Q: The target is bacterial 6-carboxy-5,6,7,8-tetrahydropterin synthase.

Target sequence: MYKVKVTDNFSSAHNLREYEGNCEKLHGHNWQIEVSLKGEELDELGMLVDFRELKKEVKNILNTLDHTYLNDHEYFSRVNPTSENIAHFIYKKLKSRFKDRMDSVTVWESNDSATEYYE

Starting minibinder: GLSRKERRLMMMLRRSIRDLRREMRRNEQNQDQDLTPRERQRRRDEDEYQLRQAQDELQFHEDKAAAQ

Predicted structure:
């Protein structure tokens, strides 16, 4: 079994909604993203996936988030833009493309803290 | 031009930058005696990070507007 991984990032601004409806201050954040695919079968060139294609698909998703106010995004208007919810969102978008090869999405909140979503 | 959502974000960023600068100046003048030196440094580091992120994001949108 092989796993292949790529990394990327995006920058956004957001507020987290509190129980009492209070908003925290506006936060800017650069989100580091790791995407992992898995599988046993390699193509005739010995690759599980072309890294250029994987990076392009990840970039396409992140470009819809990059340099935006996340709370105005269709998805994040309904759920807080936490690392958990961001990982879930990216995973589901990639799952539609990569199907059974989808392994996980990791979103780094800081240098030493991350959330990984997998199924 | 910039969309309505982008213009609103830019206004929010300008306000955040002003508020952060004001708070950082206040913190430097007062030295908040309830905090340890390490706690004050952590607050400065966090404030500087947020100021940098807001300034970079505002600059991105300003550059985008100037290119149109």
């Amino acid at each position: 079994m092989y796993k292949v991984k790529v990394t990327d990032n995006f920058s956004s601004a957001h507020n987290l909604r509190e129980y009492e409806g209070n908003c925290e201050k506006l936060h800017g954040h650069n989100w580091q993203i790791e995407v992992s695919l898995k599988g046993e079968e390699l193509d005739e060139l010995g690759m599980l996936v072309d890294f250029r294609e994987l990076k392009k698909e990840v970039k396409n998703i992140l470009n819809t988030l990059d340099h935006t106010y996340l709370n105005d995004h269709e998805y994040f208007s309904r759920v807080n833009p936490t690392s958990e919810n961001i990982a879930h969102f990216i995973y589901k978008k990639l799952k539609s493309r990569f199907k059974d090869r989808m392994d996980s999405v990791t979103v780094w909140e800081s240098n030493d803290s991350a959330t990984e979503y997998y199924e | 031009g910039l969309s309505r959502k982008e213009r609103r974000l830019m206004m929010m960023l300008r306000r955040s930058i002003r508020d952060l600068r004001r708070e950082m100046r206040r913190n430097e003048q007062n030295q908040d005696q309830d905090l340890t030196p390490r706690e004050r440094q952590r607050r400065r580091d966090e404030d500087e990070y947020q100021l940098r992120q807001a300034q970079d994001e505002l600059q991105f949108h300003e550059d985008k507007a100037a290119a149109q």

A: Every structure and binding outcome here comes from prediction, not measurement.

Q: Does the binder's A54F variant hold the target more tightly or more loosely than the starting design?

A: Far more tightly, the prediction says. A54, on the binder's second helix, has no steady contact with the target, whereas F54 lies against target L26, H27 and G28. The ring probably covers a surface that alanine's methyl group cannot reach, helped by G28 having no side chain in the way. This variant becomes the baseline for further substitutions.

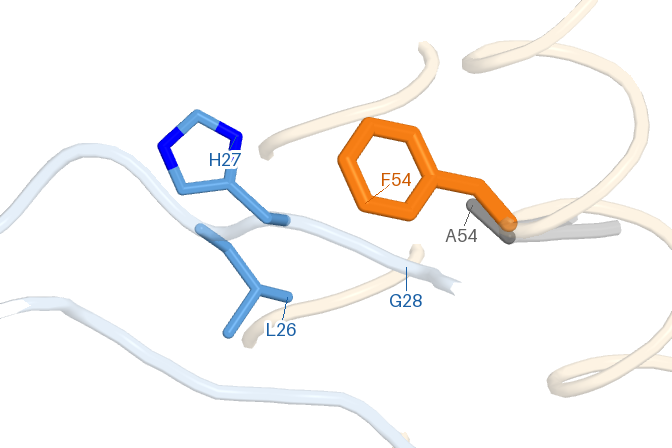
A54F beside target L26, H27 and G28, with the old side chain gray, the new one orange and the target's residues blue. Only one of the repeated predictions is pictured each time, with dashes for its possible hydrogen bonds; some don't hold up in repeat predictions, and the text doesn't count them.

Q: Up, down or flat: how does L9T affect binding?

A: Down, as modelled. L9, on the binder's first helix, rests against target T68 and Y69, while T9 only grazes Y69. Binder E57 picks up a contact with target S11, but that does not seem to offset the loss of leucine's longer hydrophobic side chain. L9 stays.

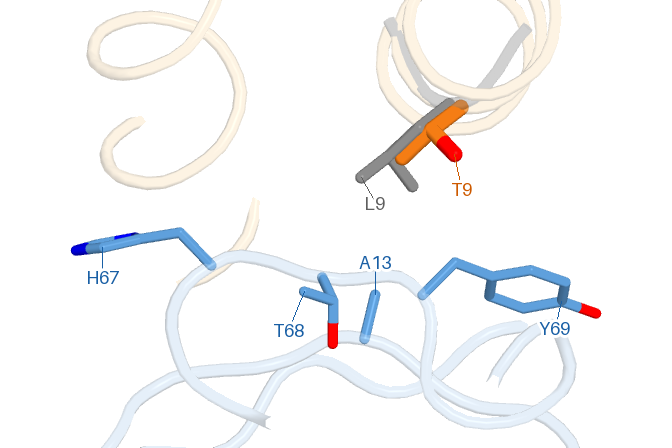
L9T with target A13, H67, T68 and Y69.

Q: I'm thinking about F60Y for the binder. Is it worth it?

A: Not for binding; little change is expected. On the second helix, either ring sits against target H67. Tyrosine's hydroxyl finds no new partner, so the two appear to do the same job, and the baseline keeps F60.

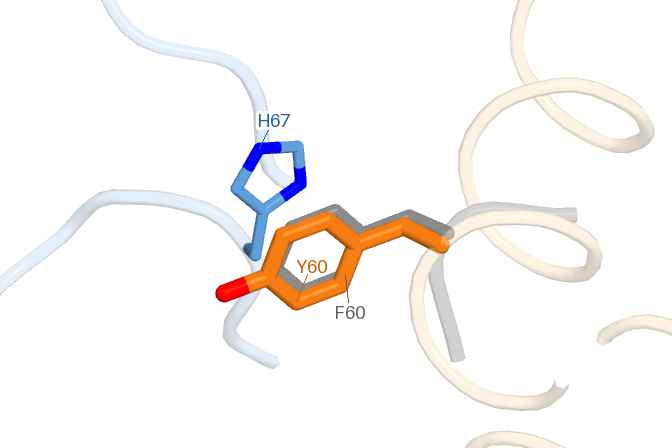
F60Y beside target H67.

Q: A quick check on L13F: gain, loss or wash?

A: A predicted loss. L13, on the first helix, only brushes target L26, and F13 settles against both L26 and the target's A13. The contacts do not explain the decline, but they show that added contact need not improve a design. L13 is retained.

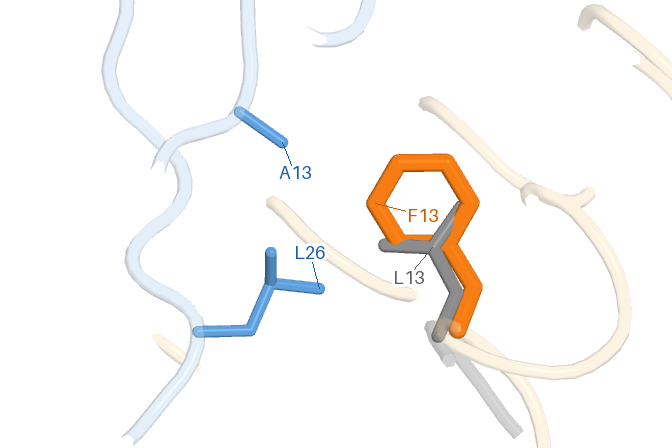
L13F with target A13 and L26.

Q: Should I prioritize the variant with both Y49N and Q50F?

A: No, deprioritize it; predicted binding falls sharply. In the baseline's second helix, Y49 hydrogen-bonds to target H29 and the backbone of N30. Binder Q50 lies against target H27 and G28 and hydrogen-bonds to the G28 backbone.

The variant cannot be placed reliably on the target, so its contacts are unknown. Asparagine may be too short to replace tyrosine, and phenylalanine's side chain cannot make glutamine's hydrogen bond, but neither substitution can be blamed separately. Both are dropped.

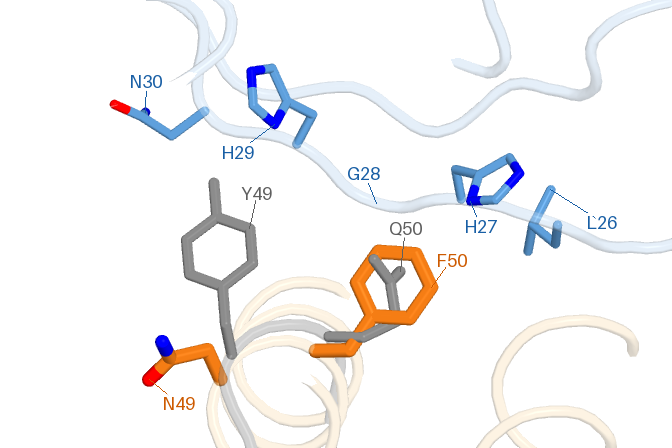
Y49N and Q50F laid onto the baseline's pose, with target L26, H27, G28, H29 and N30.

Q: If Y49Q and F60N were the only differences from the baseline, would binding remain the same?

A: No, it is predicted to decrease greatly, and no trustworthy bound arrangement emerges. The substitutions remove both the tyrosine that bonds to target H29 and N30 and the ring that meets target H67. Either loss could matter. Both variants that replace binder Y49 fare badly, which suggests it is useful, though each carries a second change. The baseline stands.

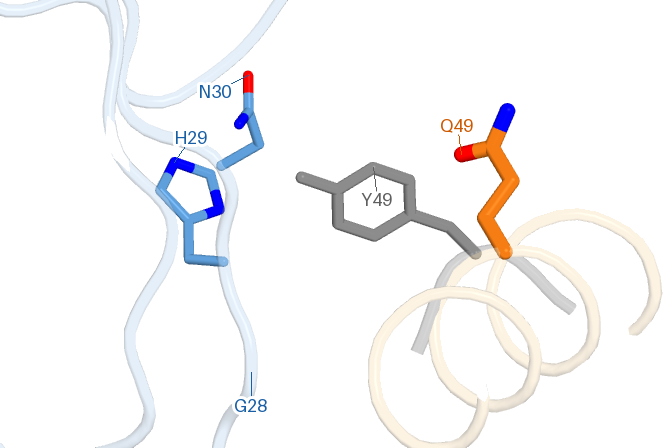
Y49Q laid onto the baseline's pose, with target G28, H29 and N30.

Q: Does Q53M bind more tightly or more loosely than the baseline?

A: Neither; it is expected to bind about as well. Q53, on the second helix, touches target G28, and M53 extends that contact to H29 and N30. The wider reach brings no clear benefit, so Q53 stays.

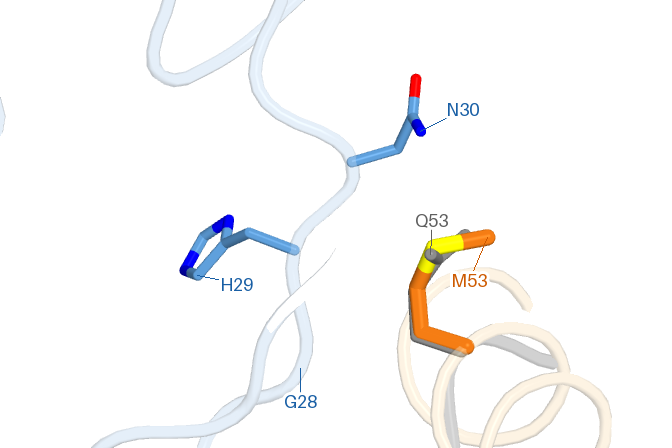
Q53M with target G28, H29 and N30.

Q: Is binding up, down or flat with L9E?

A: Far down in the prediction. Where leucine nestles against target T68 and Y69, the glutamate variant yields no dependable pose to inspect. Burying a charge is usually costly, which may be the trouble here. Together with L9T, this suggests that the position needs a hydrophobic side chain, and L9 is kept.

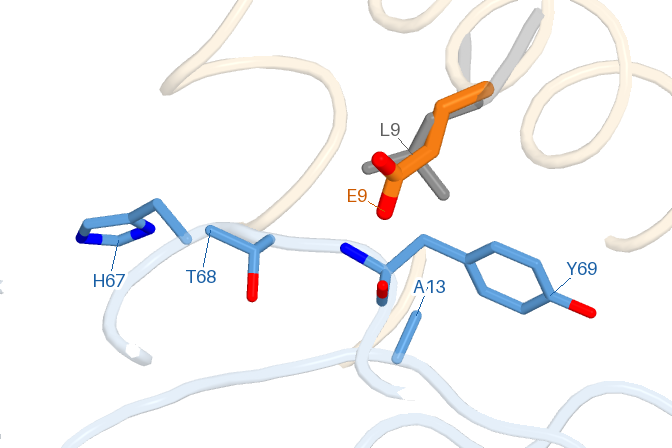
L9E laid onto the baseline's pose, with target A13, H67, T68 and Y69.

Q: Would S16A be worth making?

A: Not for binding, which is computed to stay about level. S16, on the first helix, skims target L26, and A16 sits against it more fully. Both side chains are small, and serine's hydroxyl appears to contribute little in the baseline. The variant is not adopted.

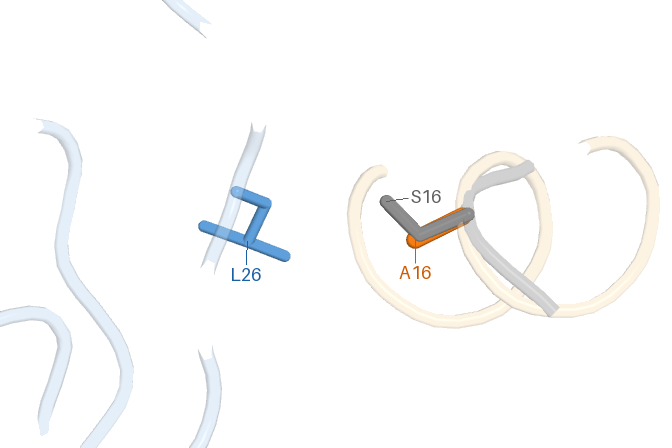
S16A beside target L26.

Q: And S16A together with R21Q: gain, loss or wash?

A: A predicted wash. Here binder A16 makes only glancing contact with target L26, as serine does. Position 21, also on the first helix, has no lasting contact as either arginine or glutamine, which may be why removing its charge matters so little. The baseline is unchanged.

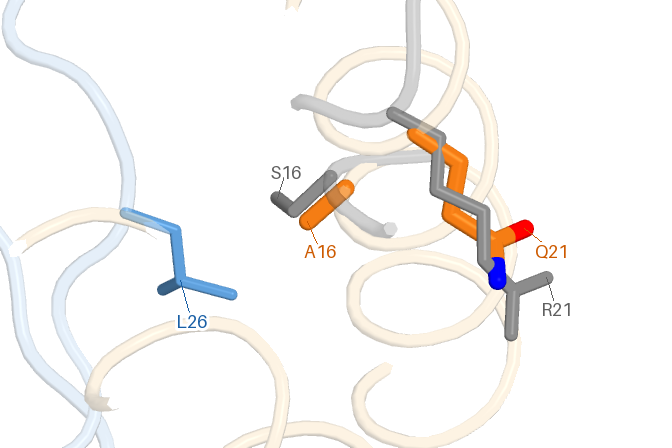
S16A and R21Q, with target L26.

Q: Should Q53Y be a priority when I choose which binders to make?

A: There is no particular reason; modelled binding is about the same. Binder Q53 meets target G28, while Y53 lies against G28 and H29 and hydrogen-bonds to the backbone of target S12 and A13. Elsewhere, binder K5 gains a hydrogen bond to the backbone of target D72, but binder F54 loses its contact with target H27.

The gains and the loss may cancel, or the new bonds may merely replace bonds to water. Q53 remains.

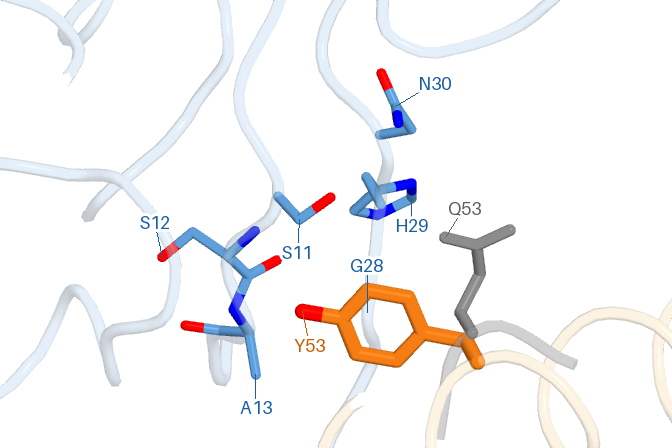
Q53Y with target S11, S12, A13, G28, H29 and N30.

Q: With F54T as the only difference from the baseline, would binding stay the same?

A: No, it is expected to decrease. Binder F54 spans target L26, H27 and G28. Threonine keeps the H27 contact and hydrogen-bonds to the G28 backbone, but no longer reaches L26.

Other contacts shift too. Binder S16 gains a hydrogen bond to the backbone of target L26, and binder E57 meets target S12. Meanwhile, binder L9 loses target T68, and binder Y49 and Q50 lose their bonds to the target backbone at N30 and G28. The ring may therefore help seat the wider interface, and it is retained.

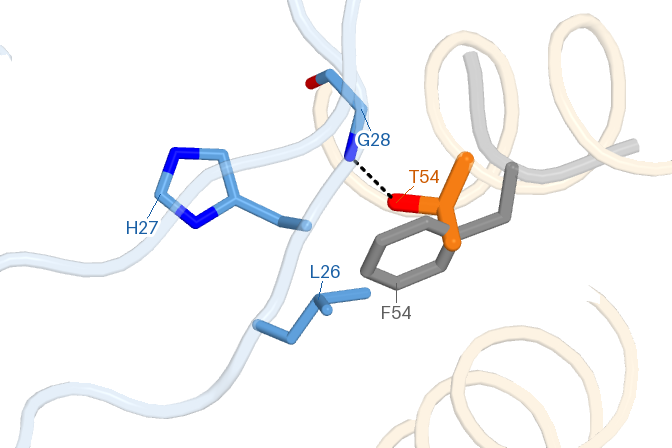
F54T with target L26, H27 and G28.

Q: Is the K5R variant a tighter or a looser binder than the baseline?

A: Neither, by prediction. K5, on the first helix, only just reaches target D72, and R5 makes fuller contact with it. Binder Y49, however, loses its hydrogen bond to the backbone of target N30. Exchanging one positive side chain for another seems to offer no net advantage, so K5 stays.

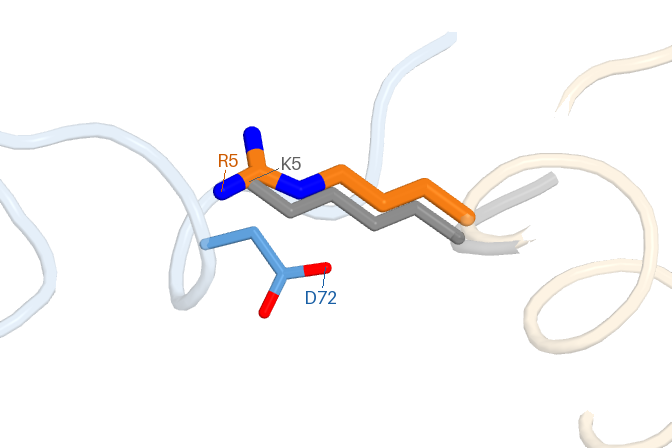
K5R beside target D72.

Q: Up, down or flat for F54W?

A: Down steeply, as computed. Phenylalanine fits against target L26, H27 and G28, but the tryptophan variant has no convincing placement. Its larger double ring may not fit the available space. Since alanine and threonine also do worse, the site seems to favor phenylalanine's particular size and shape. F54 is kept.

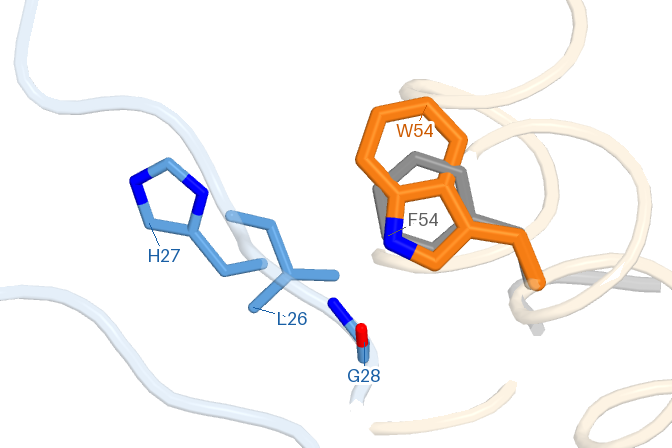
F54W laid onto the baseline's pose, with target L26, H27 and G28.

Q: I'm considering S16A and Q53M together. Is that worthwhile?

A: Not for binding; no real change is predicted. Binder A16 grazes target L26 much as serine does, and binder M53 adds target H29 to glutamine's contact with G28. These substitutions are about neutral separately and remain so together, leaving the baseline as it is.

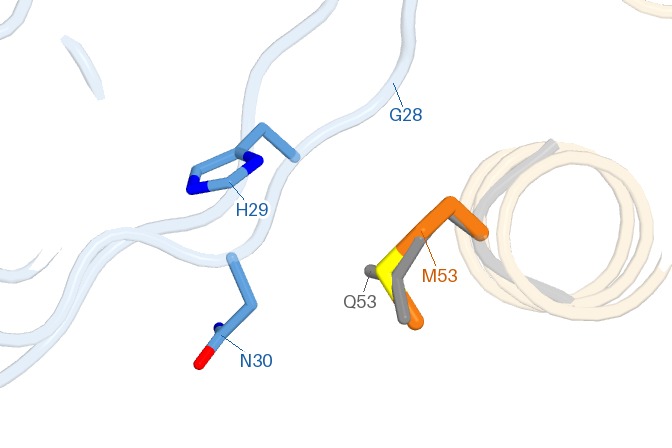
Q53M with target G28, H29 and N30.

Q: A quick check on S16A with E57I: gain, loss or wash?

A: A large predicted gain. Binder position 16 still only brushes target L26. On the second helix, E57 touches and hydrogen-bonds to target H67. I57 gives up that bond but fits against target S12 and A13 as well as H67, while neighboring binder D56 gains a hydrogen bond to H67.

Because S16A alone changes little, E57I is the likely cause, though it is not tested without S16A. A branched hydrophobic side chain may suit this patch better than a charged one, with D56 taking over the polar role. Both substitutions enter the baseline.

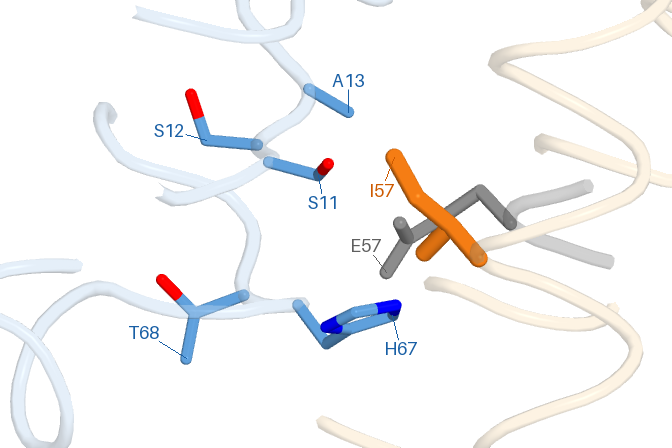
E57I with target S11, S12, A13, H67 and T68.

Q: Which design ranks best overall?

A: The one carrying S16A, A54F and E57I. Its predicted binding is far better than the starting design's, and its interface is modelled with confidence.

Its sequence: GLSRKERRLMMMLRRAIRDLRREMRRNEQNQDQDLTPRERQRRRDEDEYQLRQFQDILQFHEDKAAAQ

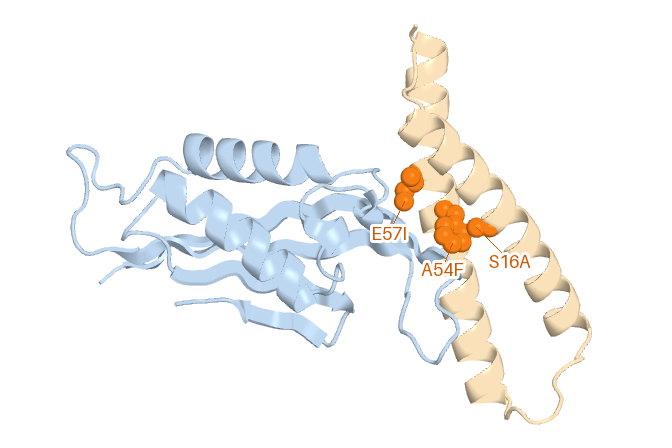
The whole final complex, with the target pale blue, the binder pale orange and the side chains changed by S16A, A54F and E57I as orange spheres.

Q: What does this target want from a binder?

A: The predictions favor well-fitted hydrophobic side chains on the binder's second helix: phenylalanine at 54 against target L26, H27 and G28, and isoleucine at 57 against target S12, A13 and H67. On the first helix, they favor leucine at 9 against target T68 and Y69.

The best model surrounds these with further contacts, whose individual worth is less certain. Binder Y49 and Q50 hydrogen-bond to the target backbone at N30 and G28, binder M12 rests on target L26 and Y69, and binder R8 forms a salt bridge with target D72. Target H67 is met by hydrogen bonds from binder D56 and H61 and by a ring at 60, where phenylalanine and tyrosine do about equally well. Binder positions 5, 16, 21 and 53 tolerate the substitutions tried, with no clear benefit of their own.

The predictions disfavor threonine or glutamate at binder position 9, phenylalanine at 13, a small or oversized side chain at 54, and Y49N with Q50F or Y49Q with F60N. Overall, they reward close hydrophobic fit at 9, 54 and 57 more than extra contacts elsewhere.